# A nanobody against the ribosomal silencing factor RsfS

Target, RsfS from Ichthyocystis: MDDLLHQLIINTLETHKAQDVVFLDTSSFSTIFDSMIVASVGNPRHVQALGRYLVEALRKDKYQIVGVEGEGDGNWILIDAGVTIIHIMLTEVREYYAIEELWNKSPGSSRK

Starting binder, a nanobody of 112 residues: EVQLVESGGGLVQAGGSLRLSCVASGITYPMLAGAWYRQPPGNERDWVATIVPTITLFADSVKGRFTVSRDNAKNTLYLQMNSLEPEDTATYYCWDNGEKIWGQGTLVTVSS

The predicted pose of the binder on its target:
Amino acid sequence: MDDLLHQLIINTLETHKAQDVVFLDTSSFSTIFDSMIVASVGNPRHVQALGRYLVEALRKDKYQIVGVEGEGDGNWILIDAGVTIIHIMLTEVREYYAIEELWNKSPGSSRK
Amino acid sequence: EVQLVESGGGLVQAGGSLRLSCVASGITYPMLAGAWYRQPPGNERDWVATIVPTITLFADSVKGRFTVSRDNAKNTLYLQMNSLEPEDTATYYCWDNGEKIWGQGTLVTVSS
Repeated sequence: MDDLLHQLIINTLETHKAQDVVFLDTSSFSTIFDSMIVASVGNPRHVQALGRYLVEALRKDKYQIVGVEGEGDGNWILIDAGVTIIHIMLTEVREYYAIEELWNKSPGSSRK
Repeated sequence: EVQLVESGGGLVQAGGSLRLSCVASGITYPMLAGAWYRQPPGNERDWVATIVPTITLFADSVKGRFTVSRDNAKNTLYLQMNSLEPEDTATYYCWDNGEKIWGQGTLVTVSS
């Protein structure tokens, strides 16, 4: 369990005013990563800035960043930190895609 | 009006392959969060695969045999099914998590 990594991610998101930060356990569907963290913010420039802050925080504490996608449009940034995937989304985009609900419809998305 | 239309189902011999398509029309945002389900005769609808940006997930029963992809320019999800087995016989449904809708389904019958 990567409690220090999750804590760093959540603390960084909250310090920089992300809203509705949610942790999802994905270990029952995937052997590649164990968790997702989803957060939203109110405007595209804030999405982009929060993505940069999180990348900086992960690098400062020497966590691996496997990849970053979506940096350019400010709708949905995905940061792949290996065991944890972070989604930073514009509030309206998060509401539309409702990625948390998608996990609930999968057999492995049941609560533990 | 928002619609998902699955196609590509049919009768195939065990060991064969099929490619299913799910075409979306009338959608507000690209179909970035989608899934495939299947309903075997006389059974419940079971999760098969999920696709979100950079991540694809599969039920254990199809892992290594099925792949999922997306063509955003055509608003289409694909399910490539290889090495088909009689147990794969089902009606296959596409799900768009953004619009919260199912397609009508396409029947796949795998004979021995």

The site on RsfS combined a helical region, bearing Y96, Y97, E101, L102 and W103, with strand residues including E69, W76, L78 and I85. The binder's CDR1 lay against the two tyrosines and W76, CDR2 reached across the strands to L102 and W103, and CDR3 formed hydrogen bonds around target residues 96–98 and a salt bridge to E101.

Nothing was measured experimentally: all structures and binding outcomes are computational predictions. Residues are numbered sequentially along each chain, not by an antibody scheme. Each variant was made from, and compared with, the baseline, meaning the best design up to that point. Substitutions always refer to the binder.

## 1. V52A+G98L

V52 in CDR2 grazed target L102, and G98 in CDR3 grazed target Y96 and Y97. With both replaced, predicted binding moved sharply downward, and the starting design remained the baseline. No reliable pose emerged, so neither the new contacts nor each substitution's share of the loss could be read.

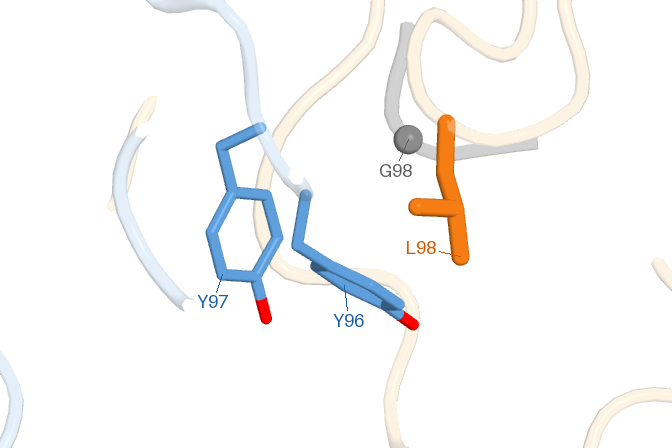
G98L beside target Y96 and Y97, with the old side chain gray, the new one orange and target residues blue. The close-ups each come from a single predicted structure, whose polar contacts are dashed; some don't hold up in repeat predictions, and the text doesn't count them.

## 2. D96E

D96 in CDR3 made only marginal contact with target Y96. Lengthening it to glutamate was approximately affinity-neutral in the prediction, and the baseline stood. The contact stayed marginal, suggesting that the extra methylene brought the same charge no closer to a useful partner.

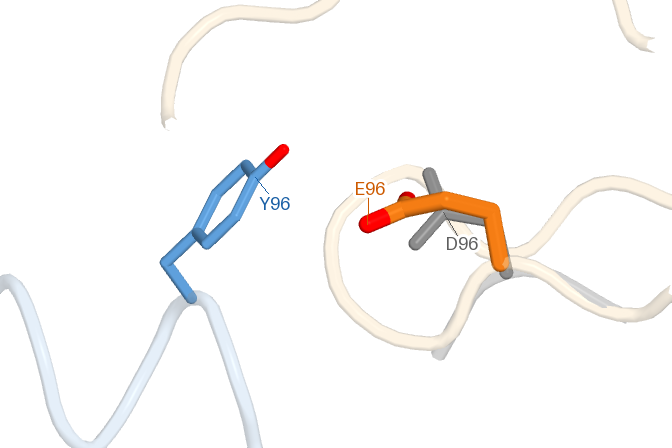
D96E with target Y96.

## 3. A33G

A33 in CDR1 rested against target Y97. The glycine variant's predicted affinity was lower than the baseline's, and it was set aside. Its pose was uncertain, but removing the methyl group may have both cost a contact with the ring and loosened the loop.

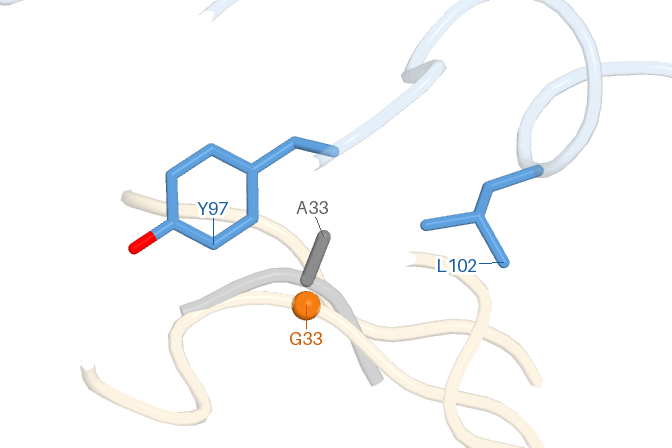
A33G with target Y97 and L102.

## 4. Y29V

Y29 in CDR1 lay against target Y96 and Y97. The change to valine was predicted to hurt binding badly and was discarded. No dependable pose was obtained; a short, branched side chain plausibly could not span the two rings.

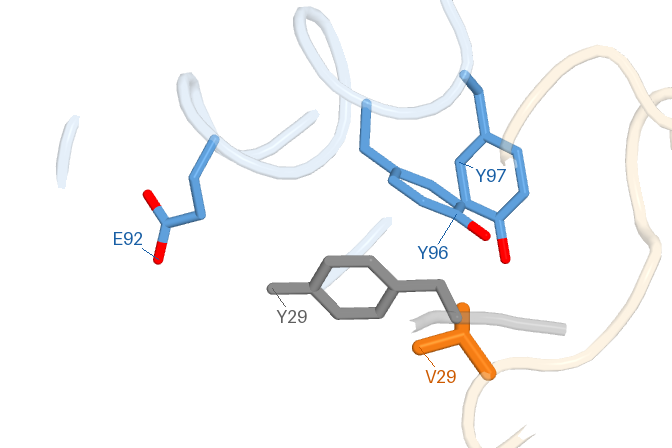
Y29V with target E92, Y96 and Y97.

## 5. Y29R

The same binder tyrosine, in contact with target Y96 and Y97, was replaced by arginine. This raised the predicted affinity, and Y29R became the baseline. R29 kept both ring contacts and added a salt bridge to target E92. Its long chain apparently substituted for the tyrosine's surface while carrying a positive charge to the acid.

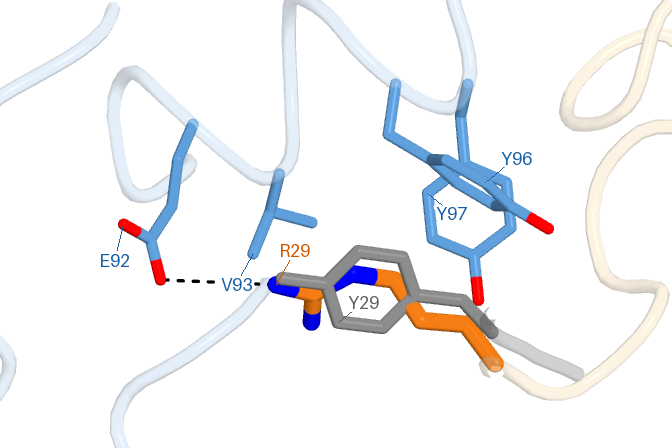
Y29R with target E92, V93, Y96 and Y97.

## 6. P53L

P53 in CDR2 sat against target W76. With leucine there, predicted binding moved sharply upward, and the baseline became Y29R+P53L. L53 contacted both W76 and L78 of the target. Binder V52 also gained W76, while binder I55 took over from T54 against L78. The larger, more flexible residue probably let the loop cover this hydrophobic strand surface more fully.

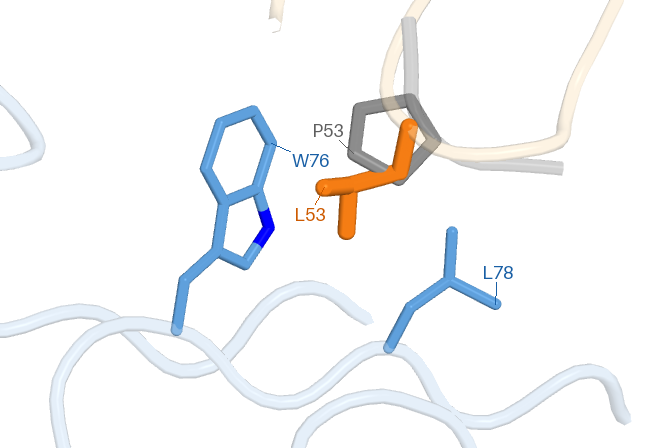
P53L with target W76 and L78.

## 7. G98K

G98 in CDR3 only brushed target Y96 and Y97. Lysine was affinity-reducing in the model and was not retained. K98 lay against target Y96, and new hydrogen bonds appeared elsewhere, but binder E99 lost its hydrogen bond to that tyrosine and binder A33 lost contact with target Y97. Accommodating a side chain seemed to disturb the neighbors.

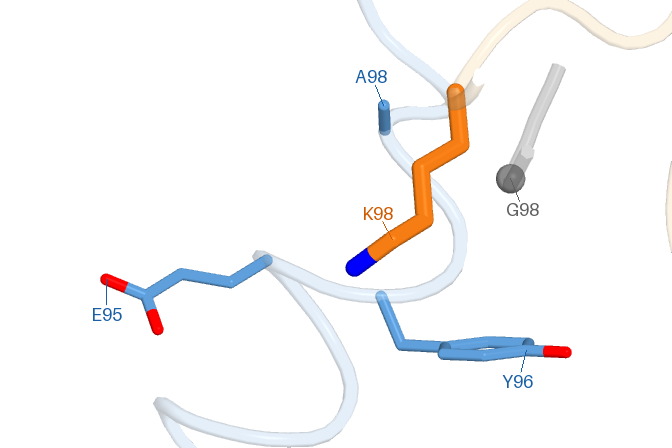
G98K with target E95, Y96 and A98, the old binder laid onto the new pose.

## 8. N97V

N97 in CDR3 hydrogen-bonded to the backbone of target Y97 and A98 and touched target L102. The valine variant's predicted affinity fell far below that of the baseline, which stayed in place. V97 kept the L102 contact but neither hydrogen bond, and binder A33 came away from target Y97. A nonpolar group of similar size apparently could not replace the amide's polar anchoring.

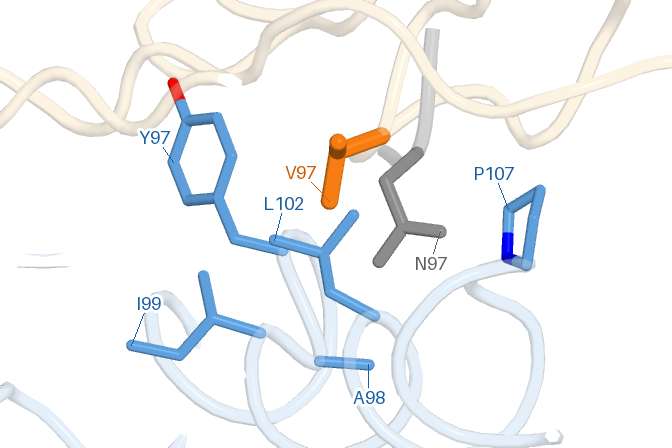
N97V with target Y97, A98, I99 and L102.

## 9. L32G+D96P

L32 in CDR1 contacted target W76 and Y97, while D96 in CDR3 skimmed target Y96. The double change was predicted to hurt binding and was dropped. G32 scarcely reached the two rings, and binder P96 had no stable partner. The pose shifted, forming some new contacts but breaking the hydrogen bond from binder N97 to target Y97. Lost leucine bulk, a proline-constrained backbone, or both could have been responsible.

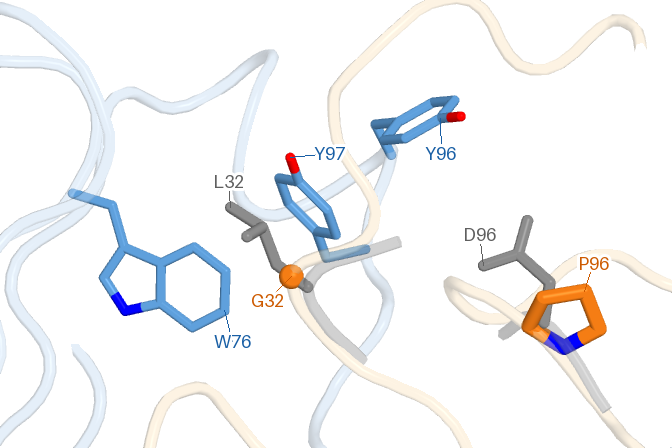
L32G+D96P with target W76, Y96 and Y97.

## 10. L53F+N97F

L53 in CDR2 covered target W76 and L78, and N97 in CDR3 bonded to the target backbone beside L102. Introducing both phenylalanines lowered the predicted affinity, leaving the baseline unchanged. F53 extended its contacts to target E69 and G70, and binder F97 touched target E101 and L102 but lacked the asparagine's hydrogen bonds. The added surface perhaps failed to repay that loss, although the effect of L53F alone remained unknown.

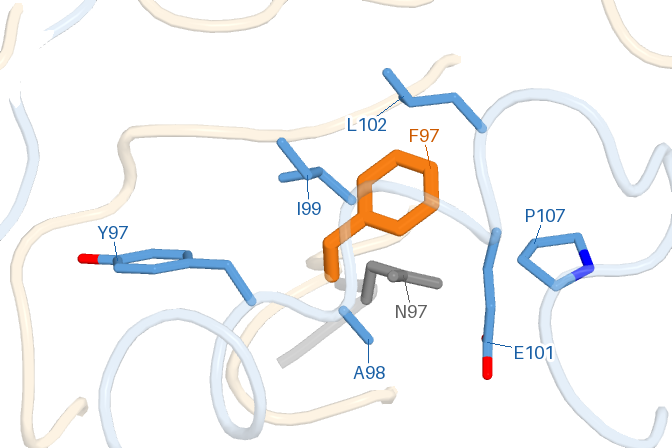
N97F with target Y97, A98, E101 and L102.

## 11. R29L+L53P

R29 in CDR1 engaged target E92, Y96 and Y97, while L53 in CDR2 met target W76 and L78. With both replaced, predicted binding dropped steeply, and the variant was rejected. L29 retained only target Y96, P53 retained only target W76, and binder V52 lost W76. Both earlier gains had been removed together, which probably explained the size of the decline.

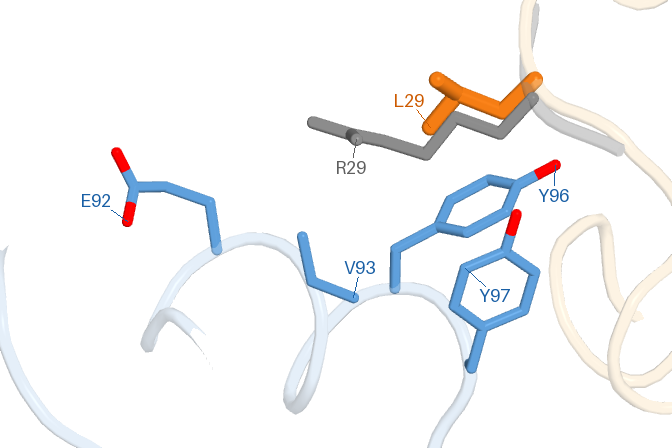
R29L with target E92, V93, Y96 and Y97.

## 12. G98W

G98 in CDR3, at the fringe of target Y96 and Y97, was given the largest side chain. Tryptophan was strongly affinity-reducing in the prediction, so glycine stayed. W98 met target E95 and Y96, but binder E99 lost both its hydrogen bond and its packing with Y96, and binder A33 lost target Y97. As with lysine, the new contact seemed to displace more useful ones.

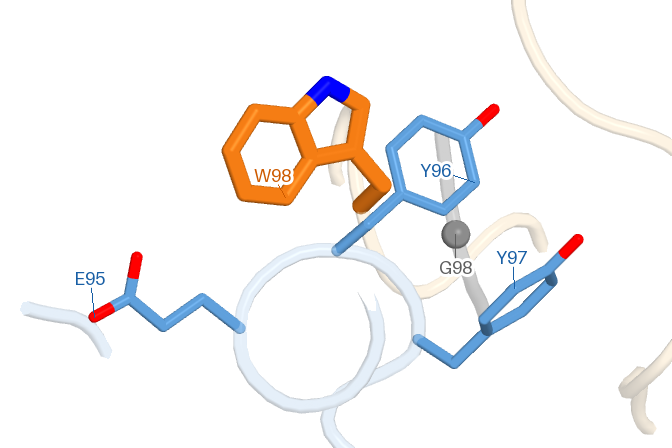
G98W with target E95, Y96 and Y97.

## 13. N97Y

Binder N97, bonded to the backbone of target Y97 and A98 and touching L102, was exchanged for tyrosine. The variant's modelled affinity was far lower, and the baseline held. The new ring touched target L102 but reproduced neither hydrogen bond, and fresh bonds from binder R29 and K100 to target Y96 did not compensate. A hydroxyl at the end of a long ring was presumably misplaced for the amide's role.

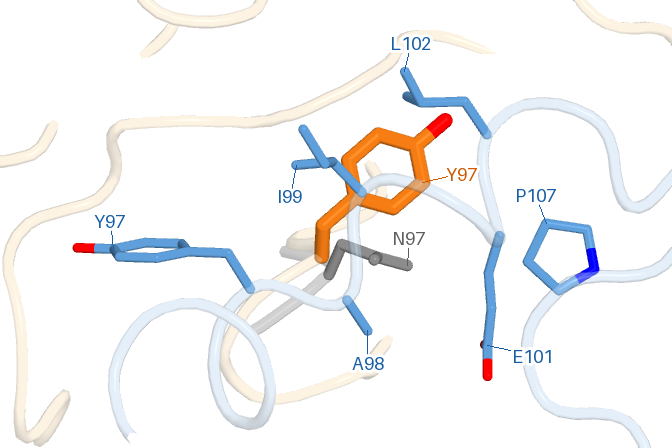
N97Y with target Y97, A98, E101 and L102.

## 14. T54N+N97V

T54 in CDR2 lightly touched target E69, and N97 in CDR3 held its two bonds to the target backbone. The combined change was predicted to hurt binding severely and was not kept. N54 gained a hydrogen bond to E69, but V97 again retained only target L102. Since N97V alone had caused a large predicted loss, it probably sufficed here; T54N did not rescue it.

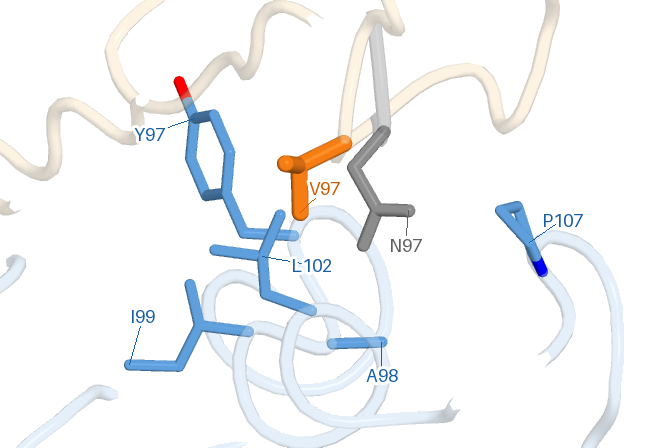
N97V with target Y97, A98, I99 and L102.

## 15. R29S+A33S

In CDR1, R29 contacted target E92, Y96 and Y97, and A33 adjoined target Y97. Introducing two serines lowered the predicted affinity, so the baseline continued. S33 preserved its contact and added a hydrogen bond to the backbone of target Y97, whereas S29 reached only target Y96. The arginine's lost reach and charge were a likely cause, though A33S was not assessed separately.

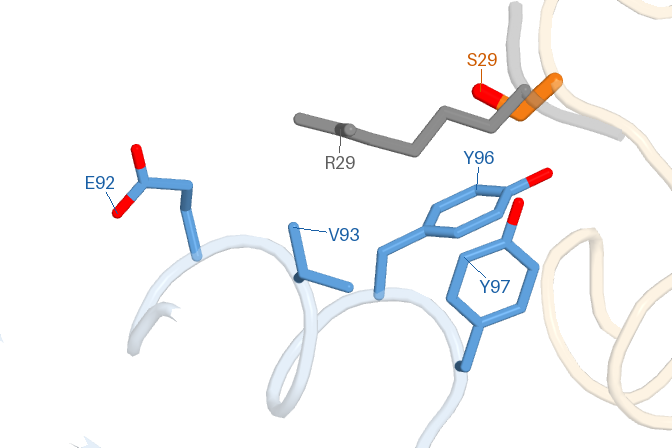
R29S with target E92, V93, Y96 and Y97.

## 16. T54S+L57S

In CDR2, T54 grazed target E69, and L57 lay against target F29, S30 and W103. With serine at both positions, predicted binding moved upward, and both joined Y29R+P53L in the baseline. S54 hydrogen-bonded to E69 through its backbone and side chain, while S57 touched target T31. Binder L53 also reached E69, and framework D60 gained a hydrogen bond to target S30. Smaller side chains may have allowed a closer polar fit, but the credit could not be divided.

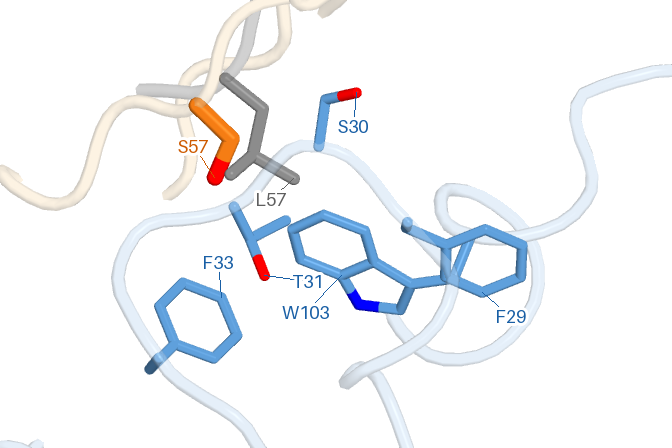
L57S with target F29, S30, T31 and W103.

## 17. T28N+N97H

T28 in CDR1 had slight contact with target Y96, while N97 in CDR3 bonded to the backbone of target Y97 and A98. The pair was affinity-reducing in the model and was not adopted. N28 remained peripheral. H97 kept the bond to target A98 and added one to target E101, but lost the bond to Y97. Histidine thus seemed an incomplete mimic of asparagine, although T28N might also have contributed.

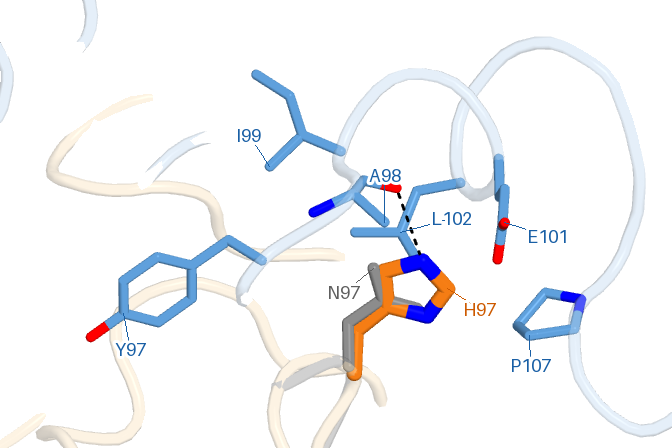
N97H with target Y97, A98, E101 and L102.

## 18. G98L

G98 in CDR3, still only skirting target Y96 and Y97, was changed to leucine on its own. Predicted affinity was lower than the baseline's, and glycine was retained. L98 contacted target Y96, as did new backbone hydrogen bonds from binder T28 and R29. However, binder E99 lost its hold on Y96, and binder D60 its bond to target S30. Lysine, tryptophan and leucine had each broken the E99 hydrogen bond, suggesting that this loop needed glycine's small size or backbone freedom.

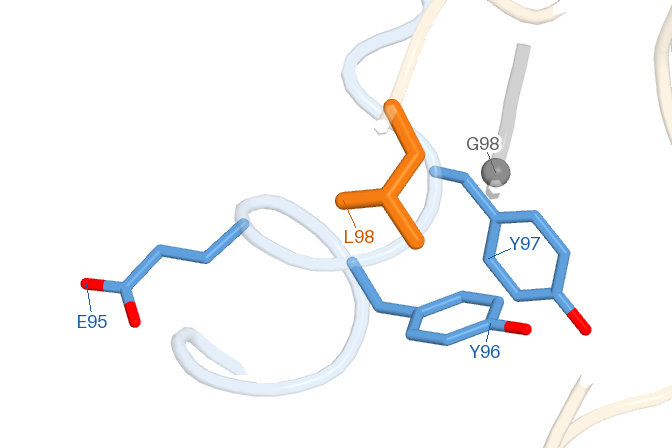
G98L with target E95, Y96 and Y97.

## What the target wants from a binder

The best design was Y29R+P53L+T54S+L57S, which had a confidently modelled interface and was predicted to bind far better than the starting nanobody.

Final sequence: EVQLVESGGGLVQAGGSLRLSCVASGITRPMLAGAWYRQPPGNERDWVATIVLSITSFADSVKGRFTVSRDNAKNTLYLQMNSLEPEDTATYYCWDNGEKIWGQGTLVTVSS

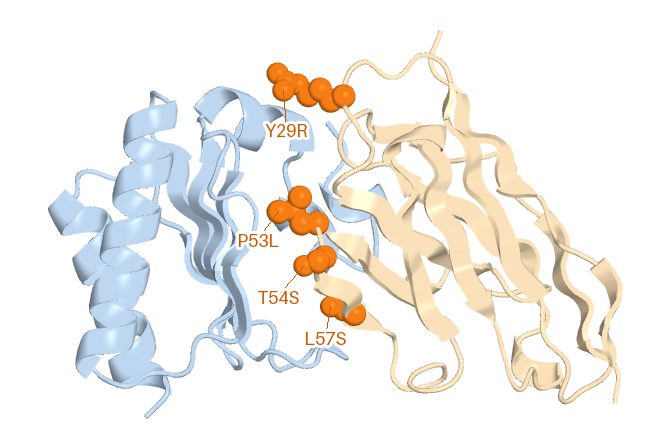
The whole final complex, with the target pale blue, the binder pale orange and side chains that differ from the start as orange spheres.

At the target's helical region, the predictions favored asparagine at binder position 97, bonding to the backbone of target Y97 and A98, followed by glycine at 98. Binder E99 and K100 completed this contact by pairing with target Y96 and E101, respectively. Position 29 favored a side chain long enough to cover both target tyrosines, with arginine the best of those tried. Its salt bridge to target E92 was not evident in the final model, so that interaction was less certain than the ring contacts. Binder L32 and A33 supplied further nonpolar contact with target Y97.

On the strands, the predictions favored leucine at binder position 53, flanked by V52 and I55 over target W76, L78 and I85. Small polar residues at binder positions 54 and 57 were favored as a pair, near target E69 and T31.

The changes to avoid, according to the predictions, were replacing binder N97, adding bulk at 98, shortening the side chain at 29, removing the methyl at 33 and restoring proline at 53. New contacts generally went with better predicted binding only when the existing hydrogen bonds and ring contacts around target Y96 and Y97 survived.